Side-chain replacements in a nanobody against a Mucilaginibacter DUF695 domain-containing protein

Target, the DUF695 domain-containing protein: MIEDLYLGDSWISLEFSTDEGLPVFVKFRPYLQNFIDTGFYNQRMDVIWSYNSPNETLLPHETDLDLMEQVEEALADILEEDNQTVLAFSFTGGNERWWAWYTTDVDIAGERLNAALAGFDELPISITANTDPDWDEYNGVLEDFAE

Starting binder, a 126-residue nanobody (VHH): EVQLVESGGGLVQPGGSLRLSCAASGRTFSNSAMAWYRQAPGKGRELVAGIRFGGFTSYADSVKGRFTISRDNAKNTLYLQMNSLRPEDTAVYYCAAAKHSLLLRRRLTESDFDYWGQGTLVTVSS

The two are predicted to dock like this:
């Protein structure tokens, strides 16, 4: 049933500056209402990568960016294959990268994440599970973009 | 049910320091926008300091350089370190939290916050 959900390849990427003048990047899928409407995706798995920026922009060095792309691809290949877990948005700035994954079951998503990352050296990531049945984080991004 | 409970207020002499704490329960706020507001007698509530994901902070001009907002995500707790206190800092201090990160908001406004604490009184007097 969830395997039949359409998971599009449409992304919106935004760059903006905080009041303090620091750059931030956000990338999000604009068309996930079909997933929300199922009522099955009540949990958000937050994968947070703490990096050390080489300069005052607090953005990642190229080497970290390349590794982040490899990790994101590895995660998406396993997590999104059957729509059990989907990436809604990512954030980069302030020495942190955040991937927000919505899932039907964080334990299944966590096991798959561990399998995907088994081939990588230890990464500076932390993973938390949150109940988010109304998709508050994702809808917050959509609302703020529409303004 | 979500609760925000402030503590650490009290009476302090000018030039003194206090550290306010806000213990959050009922949900995790680690990625949420959080803030301290204050209300002096007979005045409206005003933003003192805010914090968002990535450690991005904002401060009222009147407190810049004297106050520091921080949080401990493991304890689901927000802090306000107040140094070089002045009589005009006398107010009830409120902890506030949003339902989400407010990642794209340029400025934090009072209407952005969904949860509020009961407040803790800070009195700065000789």

The site spanned target strands, bearing F16, V26, F89, F91 and W98, and a helical stretch bearing D136, E137, V141, D144 and F145. The binder's CDR2 loop lay mainly against the strands, while CDR3 reached both regions. Numbering is sequential along each chain and follows no antibody scheme. All structures and binding effects here were computed, and none was measured.

Applied to the starting design, L to G at position 102 strongly disfavored predicted binding. This CDR3 leucine had only grazed target D144, yet the variant could not be placed reliably on the target. The contacts did not explain so large a loss, though glycine may have made the loop too flexible.

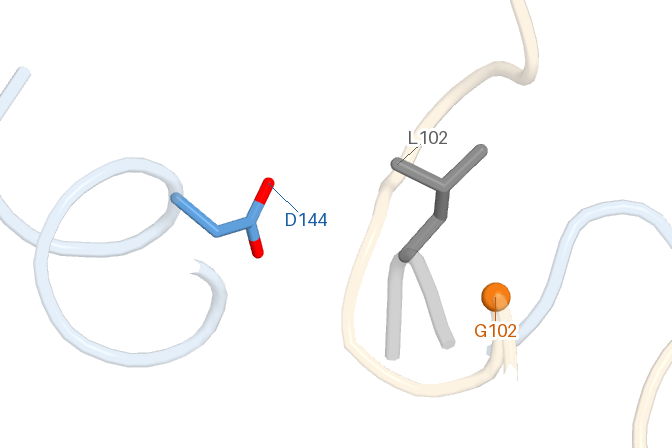
L to G at position 102 near target D144, with the old side chain gray, the new one orange and target residues blue. Here and below, any dashes link polar atoms that lie close in one sampled model; some don't hold up in repeat predictions, and the text doesn't count them.

The binder was altered by S to N at position 32 and L to P at position 103. Its modelled grip was greatly loosened, leaving no dependable bound arrangement. S32 in CDR1 had only brushed target E137, whereas L103 in CDR3 had rested on target F89, F91 and W98. Proline may have distorted the loop at this aromatic patch, but neither replacement was tested alone.

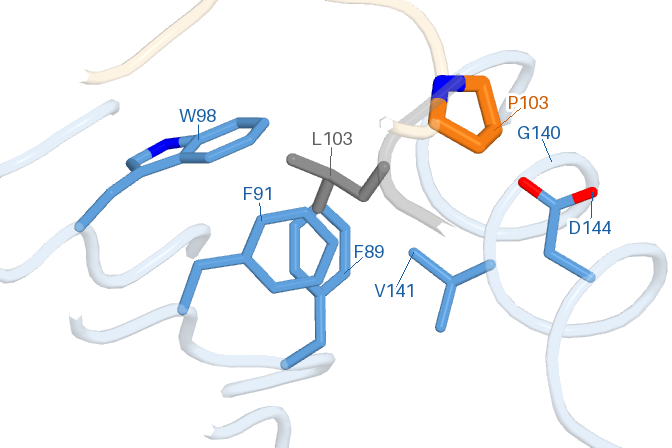
L to P at position 103, with target F89, F91 and W98.

Introducing L to H at position 104 lowered the predicted affinity. The CDR3 leucine had lain against target F16, V26, D144 and F145. Histidine stayed by the helix and hydrogen-bonded to D144, but gave up F16 and V26, and binder F53 and L103 also lost some aromatic contact. The polar ring apparently could not replace leucine's nonpolar bridge between helix and strands.

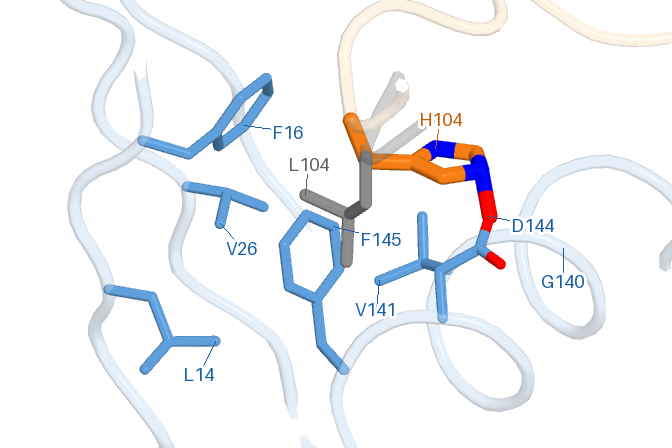
L to H at position 104, with target F16, V26, D144 and F145.

For the variant with L to A at position 103, the computed affinity declined. Alanine still touched target F91 but no longer reached F89 or W98, suggesting that a methyl group was too short to cover the aromatic patch.

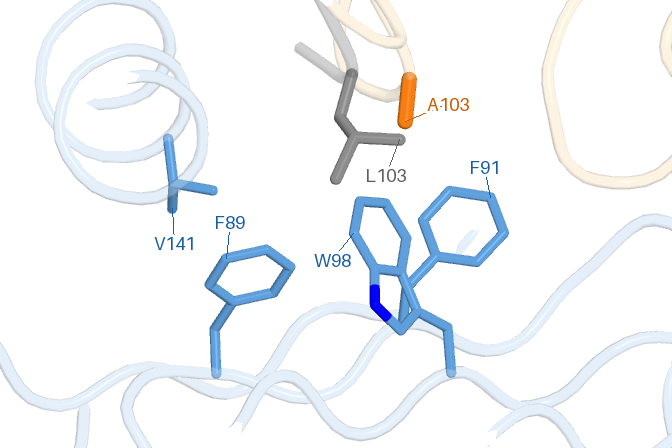
L to A at position 103, with target F89, F91 and W98.

The variant with S to V at position 32 roughly kept its predicted affinity. Valine, like serine, only skimmed target E137, so trading a hydroxyl for a nonpolar group probably mattered little at this edge. The starting design remained the running best.

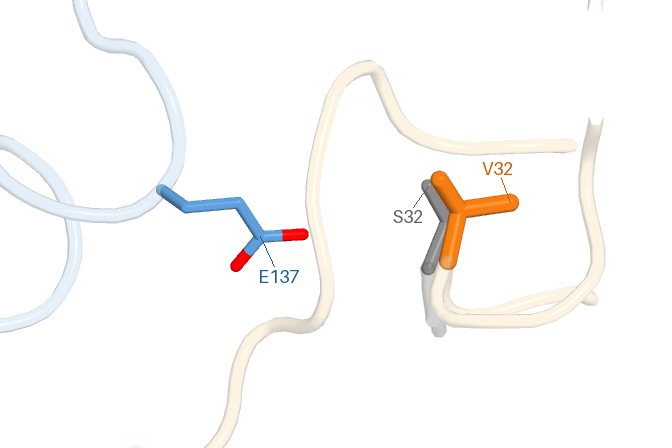
S to V at position 32, with target E137.

Applied to the running best, L to I at position 103 favored binding in the prediction. Isoleucine held on to target F89, F91 and W98 and added V141 on the helix. Elsewhere, binder S58 met target E20, and binder R106 gained contact with target F16 and a hydrogen bond to the S17 backbone. Branching nearer the backbone seemed to fit the same nonpolar bulk more snugly. I103 was carried forward.

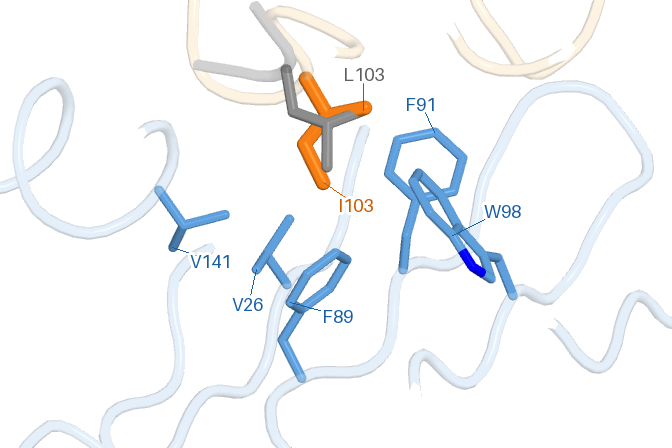
L to I at position 103, with target F89, F91, W98 and V141.

The binder was altered by I to W at position 103 and R to S at position 106, and its predicted grip was much loosened. No trustworthy complex emerged. Tryptophan may have crowded the aromatic patch, while serine may have forfeited arginine's contacts with target F16 and S17. The two effects could not be separated.

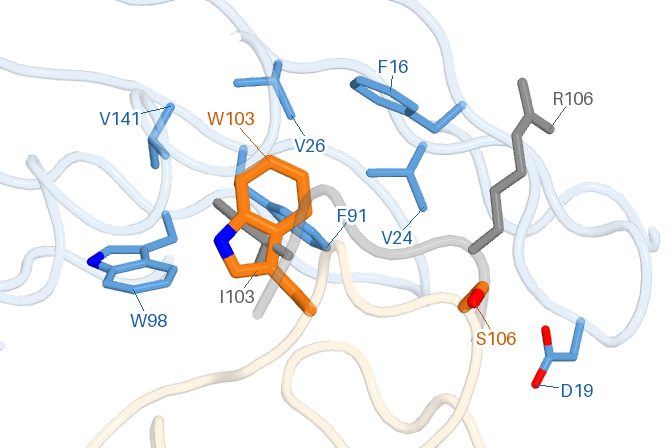
I to W at position 103 and R to S at position 106, with target F16, D19, F91 and W98.

Introducing S to N at position 32 and G to P at position 54 raised the expected affinity. In CDR2, G54 had only brushed the target, but proline settled against target F91, G94 and E96. Position 32 made no lasting contact before or after. The gain came although binder N31 lost its hydrogen bond to target D46, and binder F56 and S58 left target G93 and E20, respectively. Proline's added surface and rigidity offered a plausible explanation, though no variant isolated it. Both replacements were carried forward.

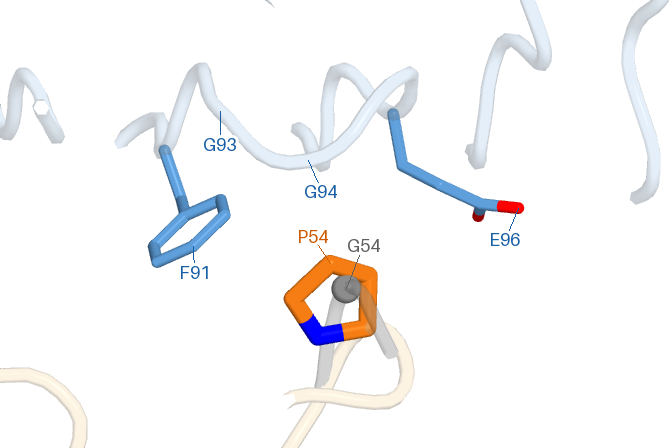
G to P at position 54, with target F91, G94 and E96.

For the variant with F to S at position 53 and I to W at position 103, the predicted affinity declined steeply, and the binder's placement became uncertain. F53 in CDR2 had covered target I48, F91, E96 and W98, sharing the aromatic patch with binder I103. Losing that ring, overfilling position 103, or both could have been responsible.

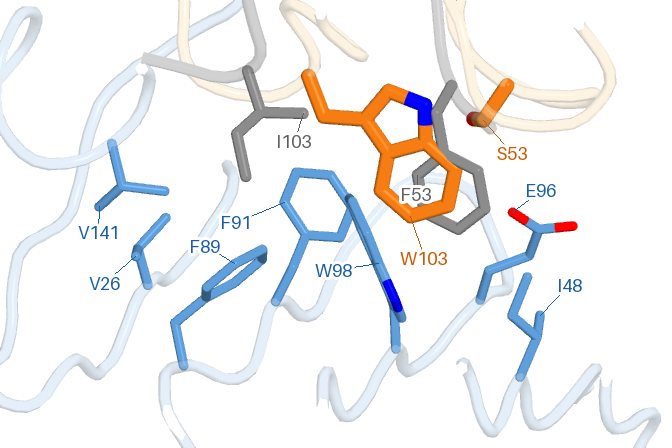
F to S at position 53 and I to W at position 103, with target I48, F89, F91 and W98.

The variant with F to E at position 53 and L to Y at position 104 lost much of its computed affinity and yielded no reliable complex. Glutamate put a negative charge where a ring had lain against target aromatics and the acidic E96. Tyrosine may have been too large or polar for leucine's niche, by then lined by target L14, F16, V26, V141, D144 and F145. Either could have caused the loss.

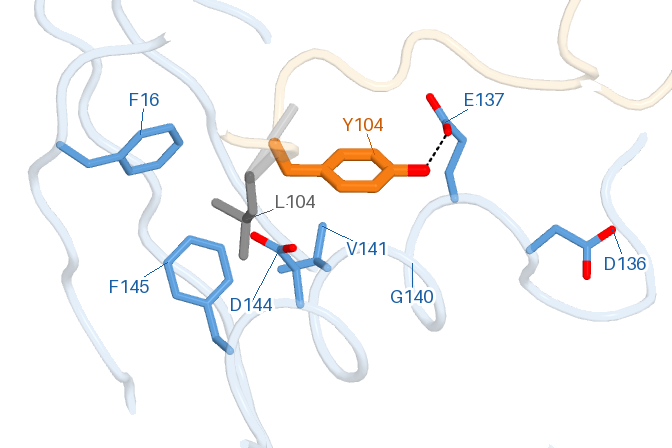
L to Y at position 104, with target F16, V141, D144 and F145.

Applied to the running best, P to D at position 54 with S to R at position 58 strongly disfavored modelled binding. Aspartate traded proline's close fit for a negative charge beside target E96, from which binder F53 also withdrew. Arginine, replacing a CDR2 serine that hardly reached target E20, formed a salt bridge with target D19. Repulsion and lost packing at position 54 probably outweighed that bridge.

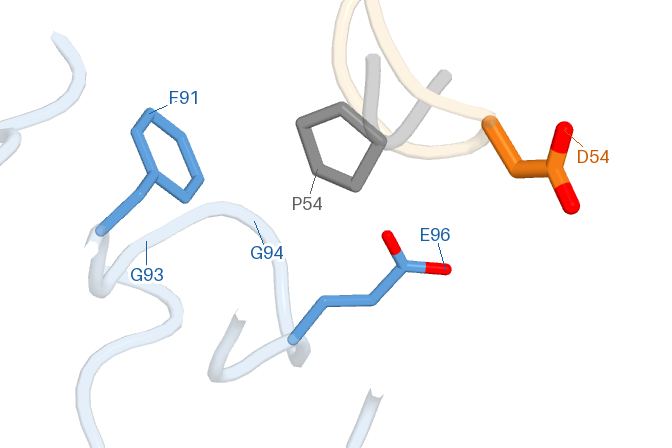
P to D at position 54, with target F91, G94 and E96.

The binder was altered by H to T at position 100, and its predicted grip was thereby tightened. Threonine kept this CDR3 position against target D136 and E137 but let go of G140, while the backbone of binder R105 gained a hydrogen bond to target D144. The smaller, branched residue may have seated the loop better along the helix. T100 was carried forward.

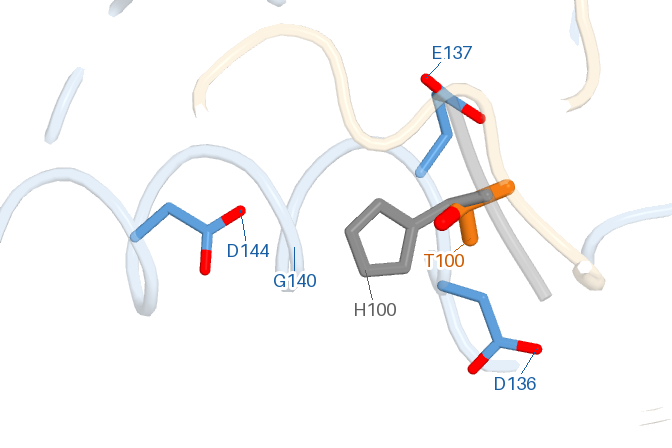
H to T at position 100, with target D136, E137, G140 and D144.

Introducing F to Y at position 53 kept the computed affinity about level. Tyrosine retained target F91, E96 and W98, lost I48 and hydrogen-bonded to E96. The new bond and the lost nonpolar contact may have offset each other, and the running best kept F53.

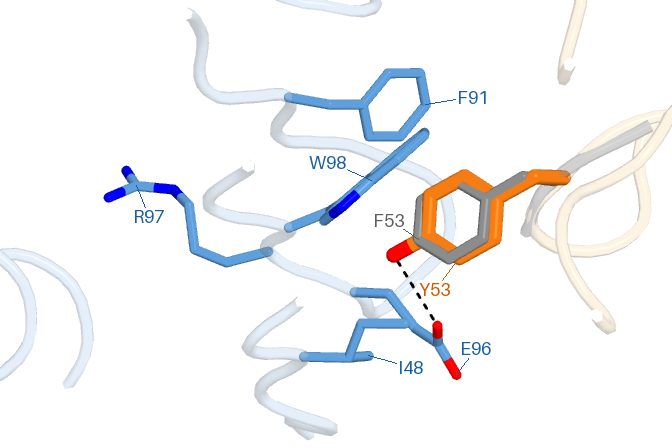
F to Y at position 53, with target I48, F91, E96 and W98.

For the variant with F to P at position 56, the predicted affinity declined sharply. The CDR2 phenylalanine had spread over target T18, L22, V24 and G94, whereas proline reached only T18. Binder F53 also came away from target F91 and W98, suggesting that the replacement both removed a nonpolar anchor and shifted the loop.

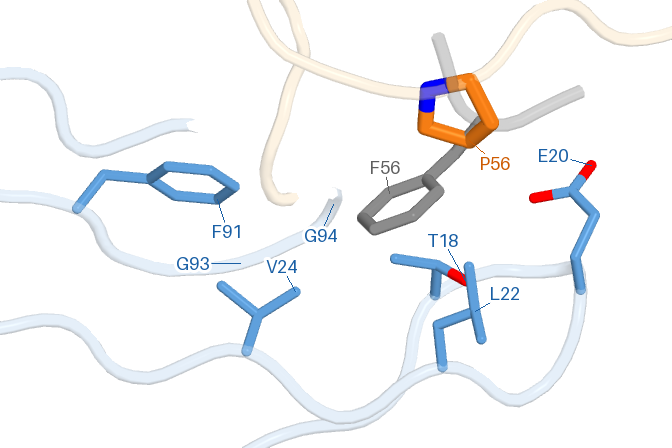
F to P at position 56, with target T18, L22, V24 and G94.

The variant with F to E at position 56 and I to Y at position 103 lost a great deal of predicted affinity. Glutamate hydrogen-bonded to the backbone of target D19, but left L22, V24 and G94 and sat near the like charges of D19 and E20. Tyrosine kept the aromatic patch and exchanged target V141 for F16 and V26. Meanwhile, binder L104 lost target L14 and V26, and binder R105 lost its backbone bond to target D144. Repulsion at one position and crowding at the other may both have contributed.

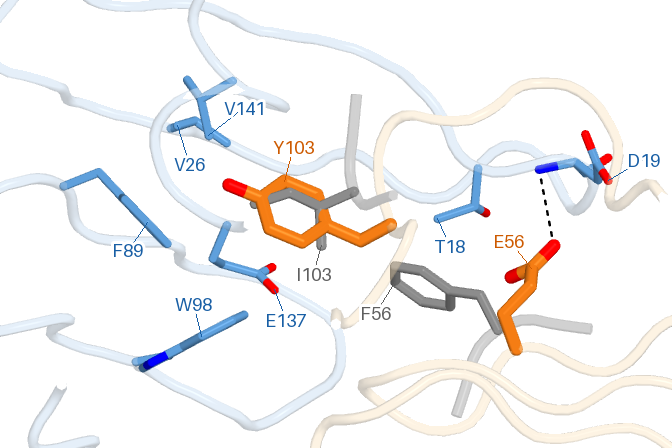
F to E at position 56 and I to Y at position 103, with target T18, D19, V26, F89 and W98.

Applied to the running best, F to H at position 56 with T to A at position 100 heavily disfavored predicted binding. Histidine retained only target T18. Alanine kept target E137 but lost D136, which binder K99 touched instead. The contacts lost at position 56 matched those lost with proline, making it the likelier cause, though alanine's share remained unknown.

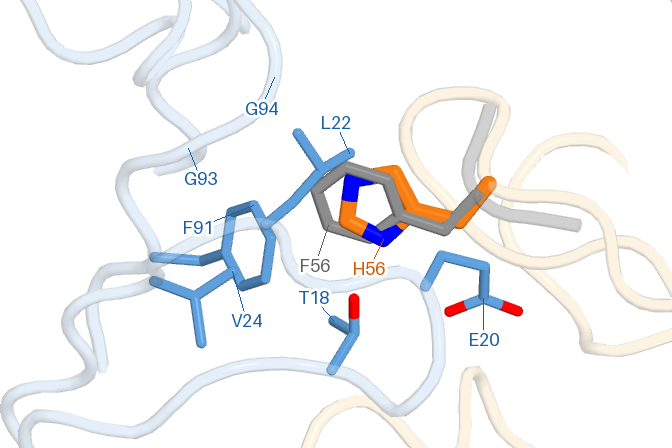
F to H at position 56, with target T18, L22, V24 and G94.

The best design overall carried S to N at position 32, G to P at position 54, H to T at position 100 and L to I at position 103. It was predicted to bind far better than the start, with a confidently modelled interface.

Final binder: EVQLVESGGGLVQPGGSLRLSCAASGRTFSNNAMAWYRQAPGKGRELVAGIRFPGFTSYADSVKGRFTISRDNAKNTLYLQMNSLRPEDTAVYYCAAAKTSLILRRRLTESDFDYWGQGTLVTVSS

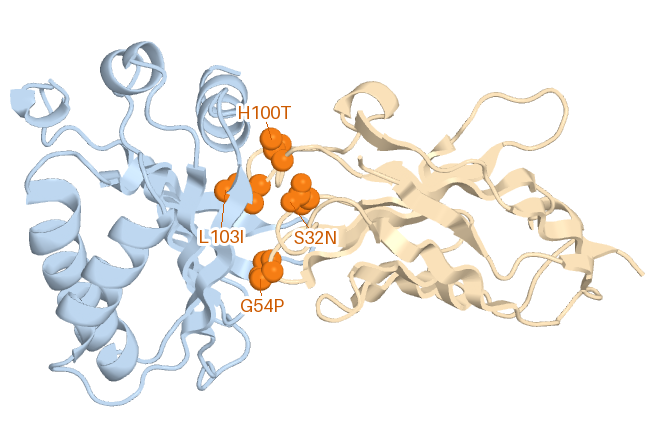
The whole final complex, with the target pale blue, the binder pale orange and side chains that differ from the start as orange spheres.

The predictions favored a binder that covered the target's nonpolar strand surface with closely fitted side chains. In CDR3, that meant isoleucine at 103 on target F89, F91, W98 and V141, and leucine at 104 between strands and helix. In CDR2, it meant phenylalanine or tyrosine at 53, phenylalanine at 56 over target L22 and V24, and proline at 54, which arrived together with N32. Polar binder residues met the acidic helix: T100 lay against target D136 and E137, while binder S101 and R105, neither of them varied, supplied hydrogen bonds to target E137 and a salt bridge to target D144, respectively.

The predictions disfavored glycine at binder position 102, alanine at 103, histidine at 104 and loss of the phenyl ring at 56. On the weaker evidence of paired replacements, they also argued against proline or large aromatics at 103, tyrosine at 104, serine at 53, and acidic residues at 53, 54 or 56, where the target already carried negative charge nearby.